Designing a minibinder against an Anaeromyxobacter c-type cytochrome

The target is a c-type cytochrome from Anaeromyxobacter, or possibly one domain of it.

Target sequence: MKRLALALALLATAAVARADEAPALFSQKCAVCHGKDGKGTPAGQKMGAKDLTALKLSHEDLVKDISNGQGKMPAFKGKLTDAQIESLAKYVKGGLK

Starting binder, 75 residues: WRREYREFRRRLERIKGLSGEEKKRAFDRLLEDMGWFLIRSAQEDLPGEEAEELLRLMEEFSREEREVERAIAHQ

Co-folded model of the target and the binder:
Amino acid sequence: MKRLALALALLATAAVARADEAPALFSQKCAVCHGKDGKGTPAGQKMGAKDLTALKLSHEDLVKDISNGQGKMPAFKGKLTDAQIESLAKYVKGGLK
Amino acid sequence: WRREYREFRRRLERIKGLSGEEKKRAFDRLLEDMGWFLIRSAQEDLPGEEAEELLRLMEEFSREEREVERAIAHQ
């Protein structure tokens, strides 16, 4: 019984971590311009969206660009939490995985 | 938002019936207008259902882009 309670606690912790789910957030907020694959949709490319899989930006630069915007890309500070922005930056840096 | 979304869908359907340079010009114009619409939409809190509809529309744009490329290459 004690080991089942510990397993439930660990699962709840893991579920909370995945609740910041960068893939779902990316699909909802970013993919319309960047594509689910990061290659850029036709309309997004028209607005300057780059191939995210080929970017050579640091994690910190990604956080900065998502937070403050870049060119025609809107700023997400205040729309997304800092934790959400961090998760998105890691997702993009990791190759949308 | 919904009215503009329906207009973009109608424009896309009309473009599917075009060919050659006319199709390319119309699609290029639609892409620019859609791009500005996407930028405005990113500042709105769209429900997940509306965001998903927009993603499906972008997939249709990707398919149509390939058709435009074929129409040009056929010349």

The site is largely helical, taking in the target's Gln28 to Cys33 and Pro42 to Met47, along with loop residues such as Thr41, Lys72 and Pro74. The binder meets it mainly with its second and third helices. All structures and outcomes here come from a model and remain unverified by experiment. Each variant makes its replacements in the running best binder and is compared with it.

The first variant has alanine in place of Leu38 and glutamine in place of Met58, and its predicted binding is essentially unchanged. Ala38 keeps the target's Val32 but no longer reaches Cys33. Gln58 trades nonpolar contact with Val32 for hydrogen bonds to the target's Thr41 and the backbone of Val32 and Ala43. Gains and losses may cancel, and the starting design stays.

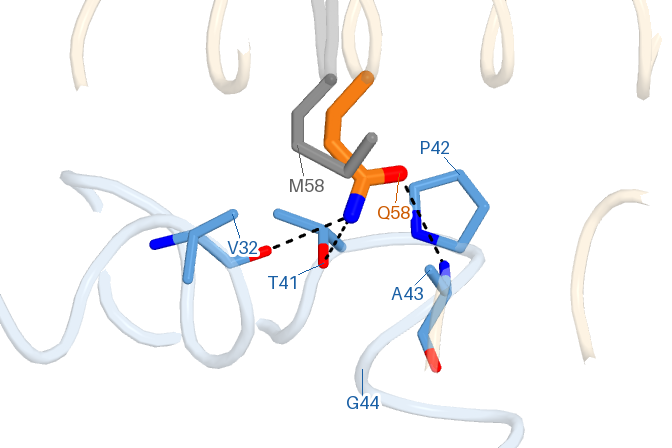
Glutamine in place of Met58 near target Val32, Thr41 and Ala43, with the old side chain gray, the new one orange and target residues blue. These views use one predicted model apiece and draw its polar contacts as dashes; the text follows the consensus of the predictions, so the two can differ.

With proline in place of Phe61 and serine in place of Glu65, the binder is predicted to bind more weakly. Both original side chains rest against the target's Pro42, and neither successor holds any steady contact. Proline may also disturb the third helix.

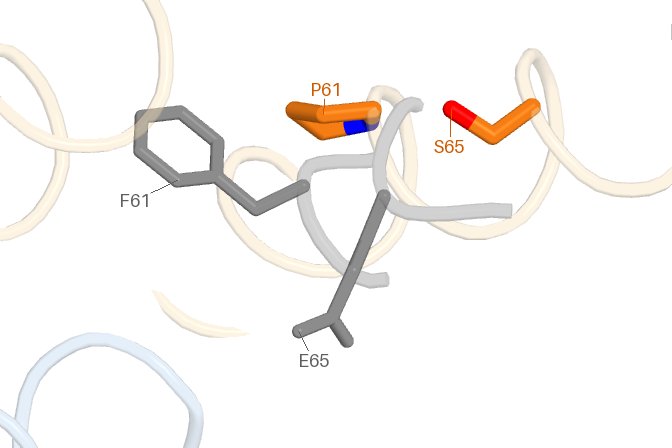
Proline in place of Phe61 and serine in place of Glu65, with the old binder overlaid on the new pose and no target residue near enough to draw.

Histidine in place of Leu31 and lysine in place of Glu32 also weaken predicted binding. His31 keeps the target's Pro42 and Lys46 but loses Ala43. Glu32 lies against Lys46, whereas Lys32 only grazes it, perhaps because like charges repel.

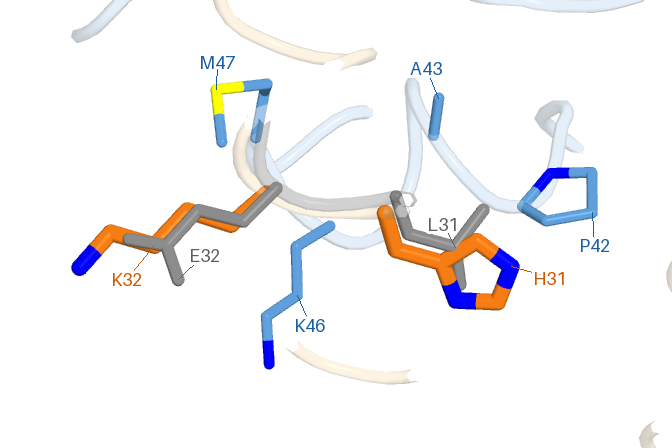
Histidine in place of Leu31 and lysine in place of Glu32, by target Pro42, Ala43, Lys46 and Met47.

A variant with tyrosine in place of Met58 and tryptophan in place of Ser62 is predicted to bind more tightly. Serine meets only the target's Pro42, while the broad tryptophan ring covers Thr41 too. Tyr58 holds no steady contact here, and the binder's Asp45 loses its salt bridge to target Lys29, so tryptophan is the likelier source of the gain. This becomes the running best.

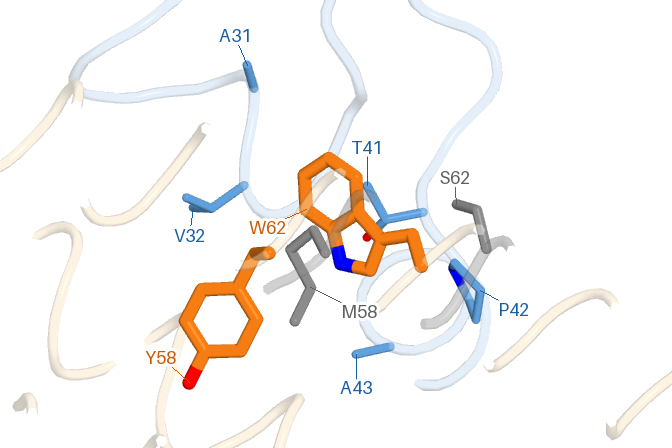
Tyrosine in place of Met58 and tryptophan in place of Ser62, near target Val32, Thr41 and Pro42.

Methionine in place of Gln43 and proline in place of Gly48 tighten predicted binding further, and both are carried forward. Met43 retains glutamine's contact with the target's Pro74 and the backbone hydrogen bond to Lys79, and now also lies against Phe76 and Lys79. A flexible, nonpolar chain plausibly suits these rings. Pro48, like glycine, only brushes target Gln28, but may steady the start of the third helix.

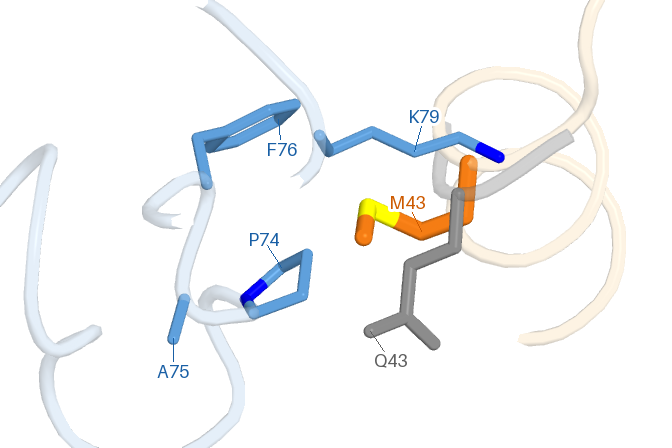
Methionine in place of Gln43, beside target Pro74, Phe76 and Lys79.

Restoring glutamine in place of Met43 and serine in place of Trp62 gives much weaker predicted binding. Gln43 gives up the packing against the target's Phe76 and Lys79, and Ser62 leaves Thr41 and scarcely reaches Pro42. This supports the value of the two nonpolar side chains without separating their shares.

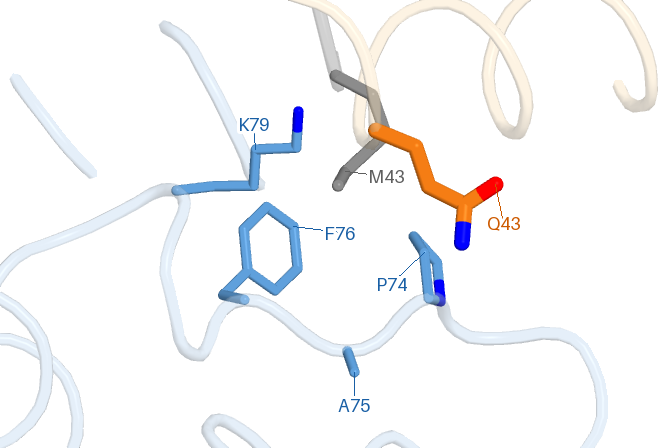
Glutamine in place of Met43, beside target Pro74, Phe76 and Lys79.

With glycine in place of Pro48 and methionine in place of Tyr58, the binder is expected to bind more weakly. In the running best, Tyr58 has settled against the target's Val32 and Thr41 and hydrogen-bonds to the Ala43 backbone, while Met58 holds no steady contact. Position 48 stays marginal to the interface, so any cost of glycine may lie in its flexibility.

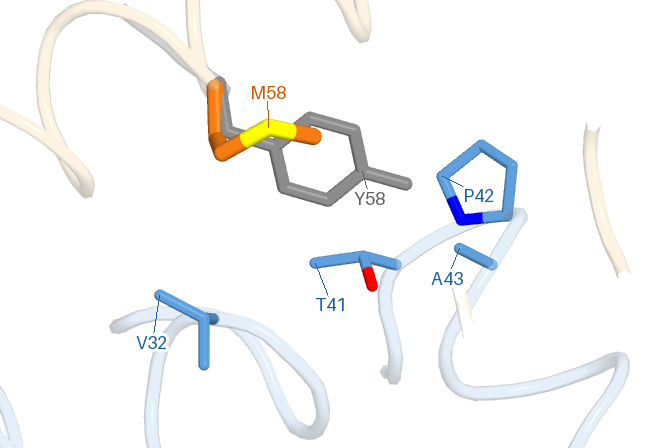
Methionine in place of Tyr58, near target Val32, Thr41 and Ala43.

Leucine in place of Phe27, methionine in place of Tyr58 and glutamine in place of Glu69 yield a variant predicted to bind more tightly, the new running best. Position 58 again loses its contacts, and positions 27 and 69 have no steady ones before or after, so direct contacts do not explain the gain. Elsewhere, the binder's Asp28 meets target Lys46, and Trp62 extends to target Ala43. Tyr58 appears dispensable, which hints that the previous variant suffers from losing Pro48.

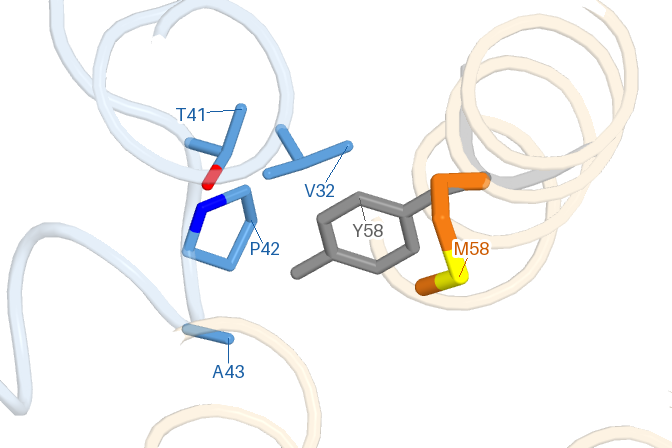
Methionine in place of Tyr58, with target Val32, Thr41, Pro42 and Ala43.

Valine in place of Leu38 and tyrosine in place of Pro48 sharply weaken predicted binding. The model finds no reliable placement, so the new contacts are unknown. Leu38 normally lies against the target's Val32, but alanine is tolerated there in the first variant. Valine's poorer fit to helices or the loss of proline may therefore matter more than side-chain length.

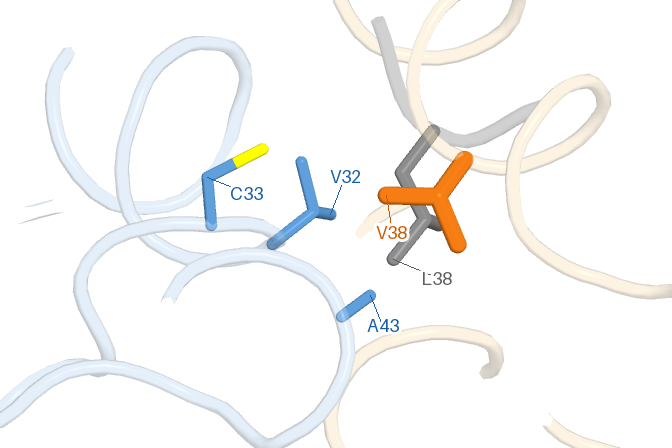
Valine in place of Leu38, near target Val32, Cys33 and Ala43.

A variant with tyrosine in place of Leu31 and valine in place of Leu54 is predicted to bind far more weakly. Tyr31 still meets the target's Pro42 and Lys46, and Val54 skims Val32 as leucine does. The binder's Glu65 leaves target Pro42, but the contacts hardly account for so large a drop.

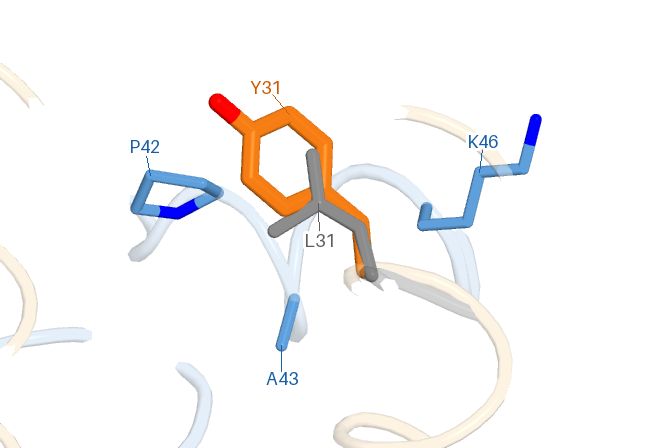
Tyrosine in place of Leu31, by target Pro42, Ala43 and Lys46.

Histidine in place of Glu52 and aspartate in place of Glu65 likewise give much weaker predicted binding, with no dependable complex. The glutamates lie against the target's Gln28 and Pro42, respectively. Aspartate keeps the charge but may be too short to reach Pro42.

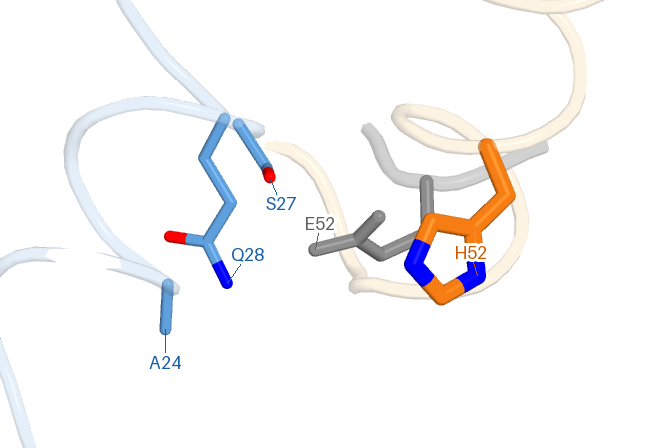
Histidine in place of Glu52, near target Ala24, Ser27 and Gln28.

With phenylalanine in place of Leu31, valine in place of Ile39 and aspartate in place of Glu65, predicted binding falls steeply, and the binder's placement is uncertain. Ile39 normally spans the target's Met47, Lys72 and Pro74, which the smaller valine may fail to do. The other replacements both alter residues touching target Pro42, so no single cause stands out.

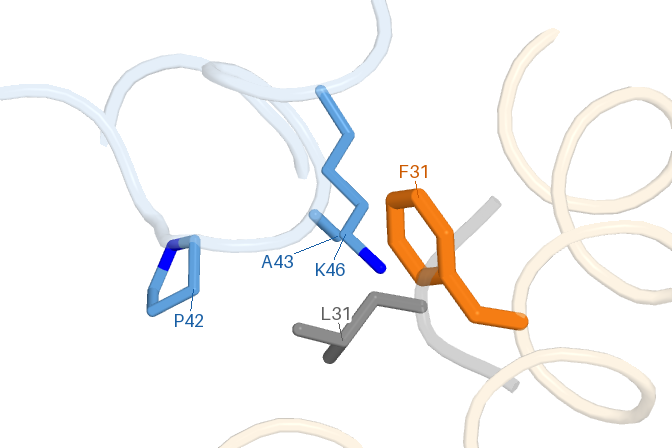
Phenylalanine in place of Leu31, by target Pro42, Ala43 and Lys46.

Aspartate in place of Leu31 and tryptophan in place of Glu32 make the modelled binding far weaker. Asp31 keeps leucine's partners, the target's Pro42 and Lys46, but putting a charge against proline's nonpolar ring is probably costly. Trp32 gains firmer contact with target Met47, while Trp62 shifts from target Ala43 to Val32 and Glu65 leaves Pro42.

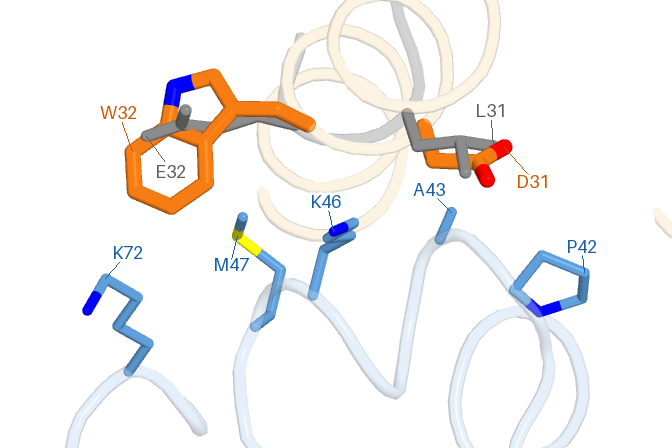
Aspartate in place of Leu31 and tryptophan in place of Glu32, near target Pro42, Lys46 and Met47.

A variant with isoleucine in place of Met43, glutamine in place of Glu44 and leucine in place of Glu59 is predicted to bind much more weakly, and cannot be placed with confidence. Branched isoleucine may not follow methionine's path along the target's Pro74, Phe76 and Lys79. The other replacements remove negative charges near target Lys29, to which Glu44 makes a backbone hydrogen bond, and Lys36, which Glu59 grazes.

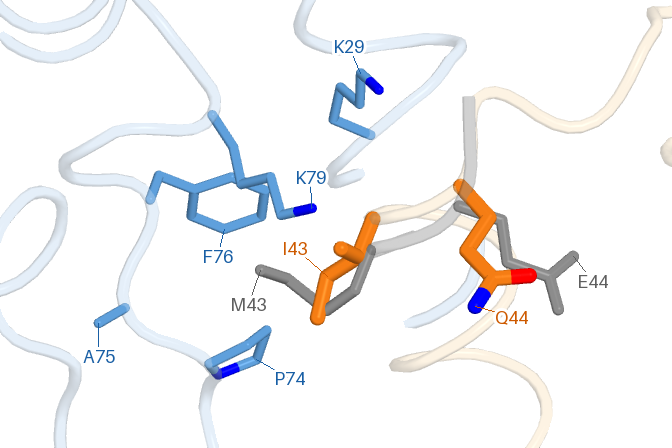
Isoleucine in place of Met43 and glutamine in place of Glu44, near target Lys29, Pro74, Phe76 and Lys79.

Arginine in place of Asp28 and glycine in place of Ala42 bring a large drop in predicted binding, again without a trustworthy complex. Asp28 forms a salt bridge with the target's Lys46, which arginine would be expected to repel. Glycine may loosen the helix where Ala42 makes a backbone hydrogen bond with target Lys29.

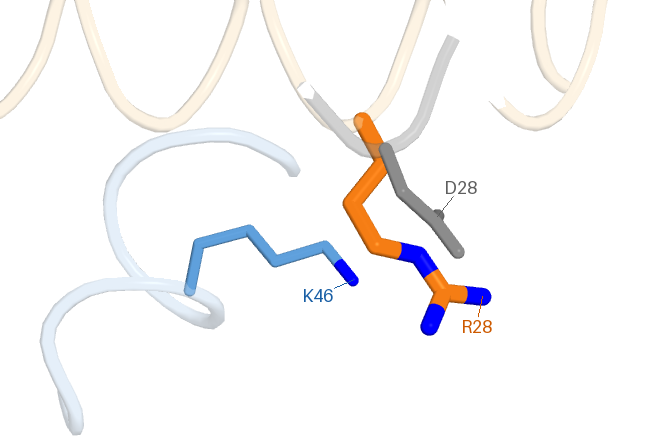
Arginine in place of Asp28 beside target Lys46, with the variant overlaid on the earlier design's pose.

With phenylalanine in place of Leu31 and arginine in place of Glu52, the binder is predicted to bind far more weakly. Phe31 keeps the target's Pro42 but loses Lys46, and Arg52 loses glutamate's contact with Gln28. Trp62 and Glu65 shift as they do in the Asp31 variant, suggesting a disturbed fit around target Pro42.

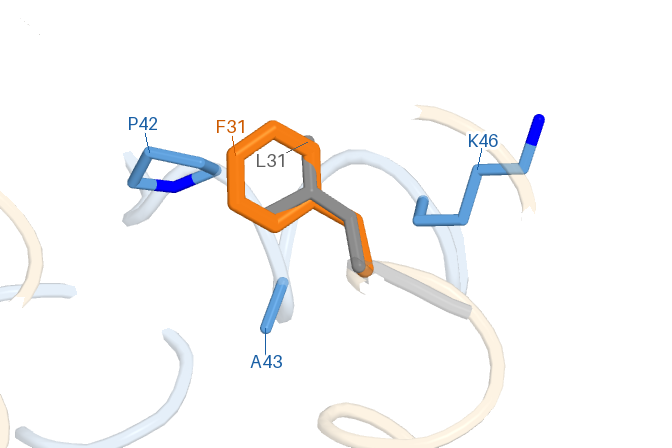
Phenylalanine in place of Leu31, near target Pro42, Ala43 and Lys46.

The best design overall is the eighth variant, which differs from the start by Leu27, Met43, Pro48, Trp62 and Gln69. It is predicted to bind far more tightly than the start, with a confidently modelled interface.

Final sequence: WRREYREFRRRLERIKGLSGEEKKRALDRLLEDMGWFLIRSAMEDLPPEEAEELLRLMEEFWREEREVQRAIAHQ

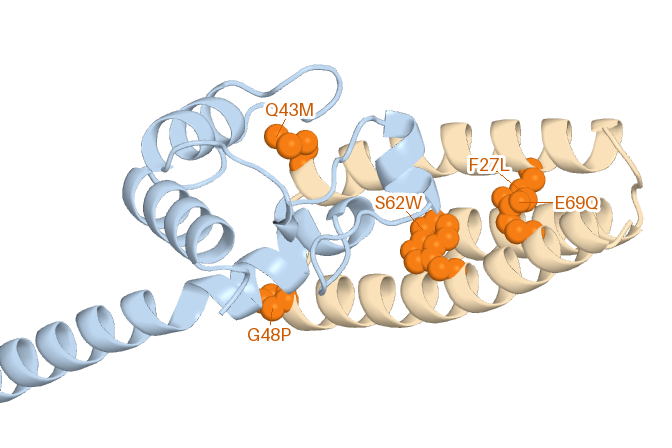
The final complex, with the target pale blue, the binder pale orange and side chains that differ from the start as orange spheres.

The predictions favor nonpolar cover on two target patches: tryptophan at binder position 62 over Thr41, Pro42 and Ala43, and methionine at 43 along Pro74, Phe76 and Lys79. Between them, the binder's Trp36 and Ile39 meet target Met47 and Lys72, while Leu38 and Leu55 cover Val32. Leucine is favored at 31, against target Pro42 and Lys46, and proline at 48, probably for backbone shape. Among polar residues, the model favors Asp28 opposite target Lys46, Glu52 against Gln28 and Glu65 reaching Pro42. Position 58 is comparatively permissive.

The predictions argue against aromatic or charged residues at 31, positive charges facing target Lys46, shorter side chains at 62 and 65, and proline or glycine within the contacting helices. Since every variant combines replacements, these preferences for individual positions remain inferences.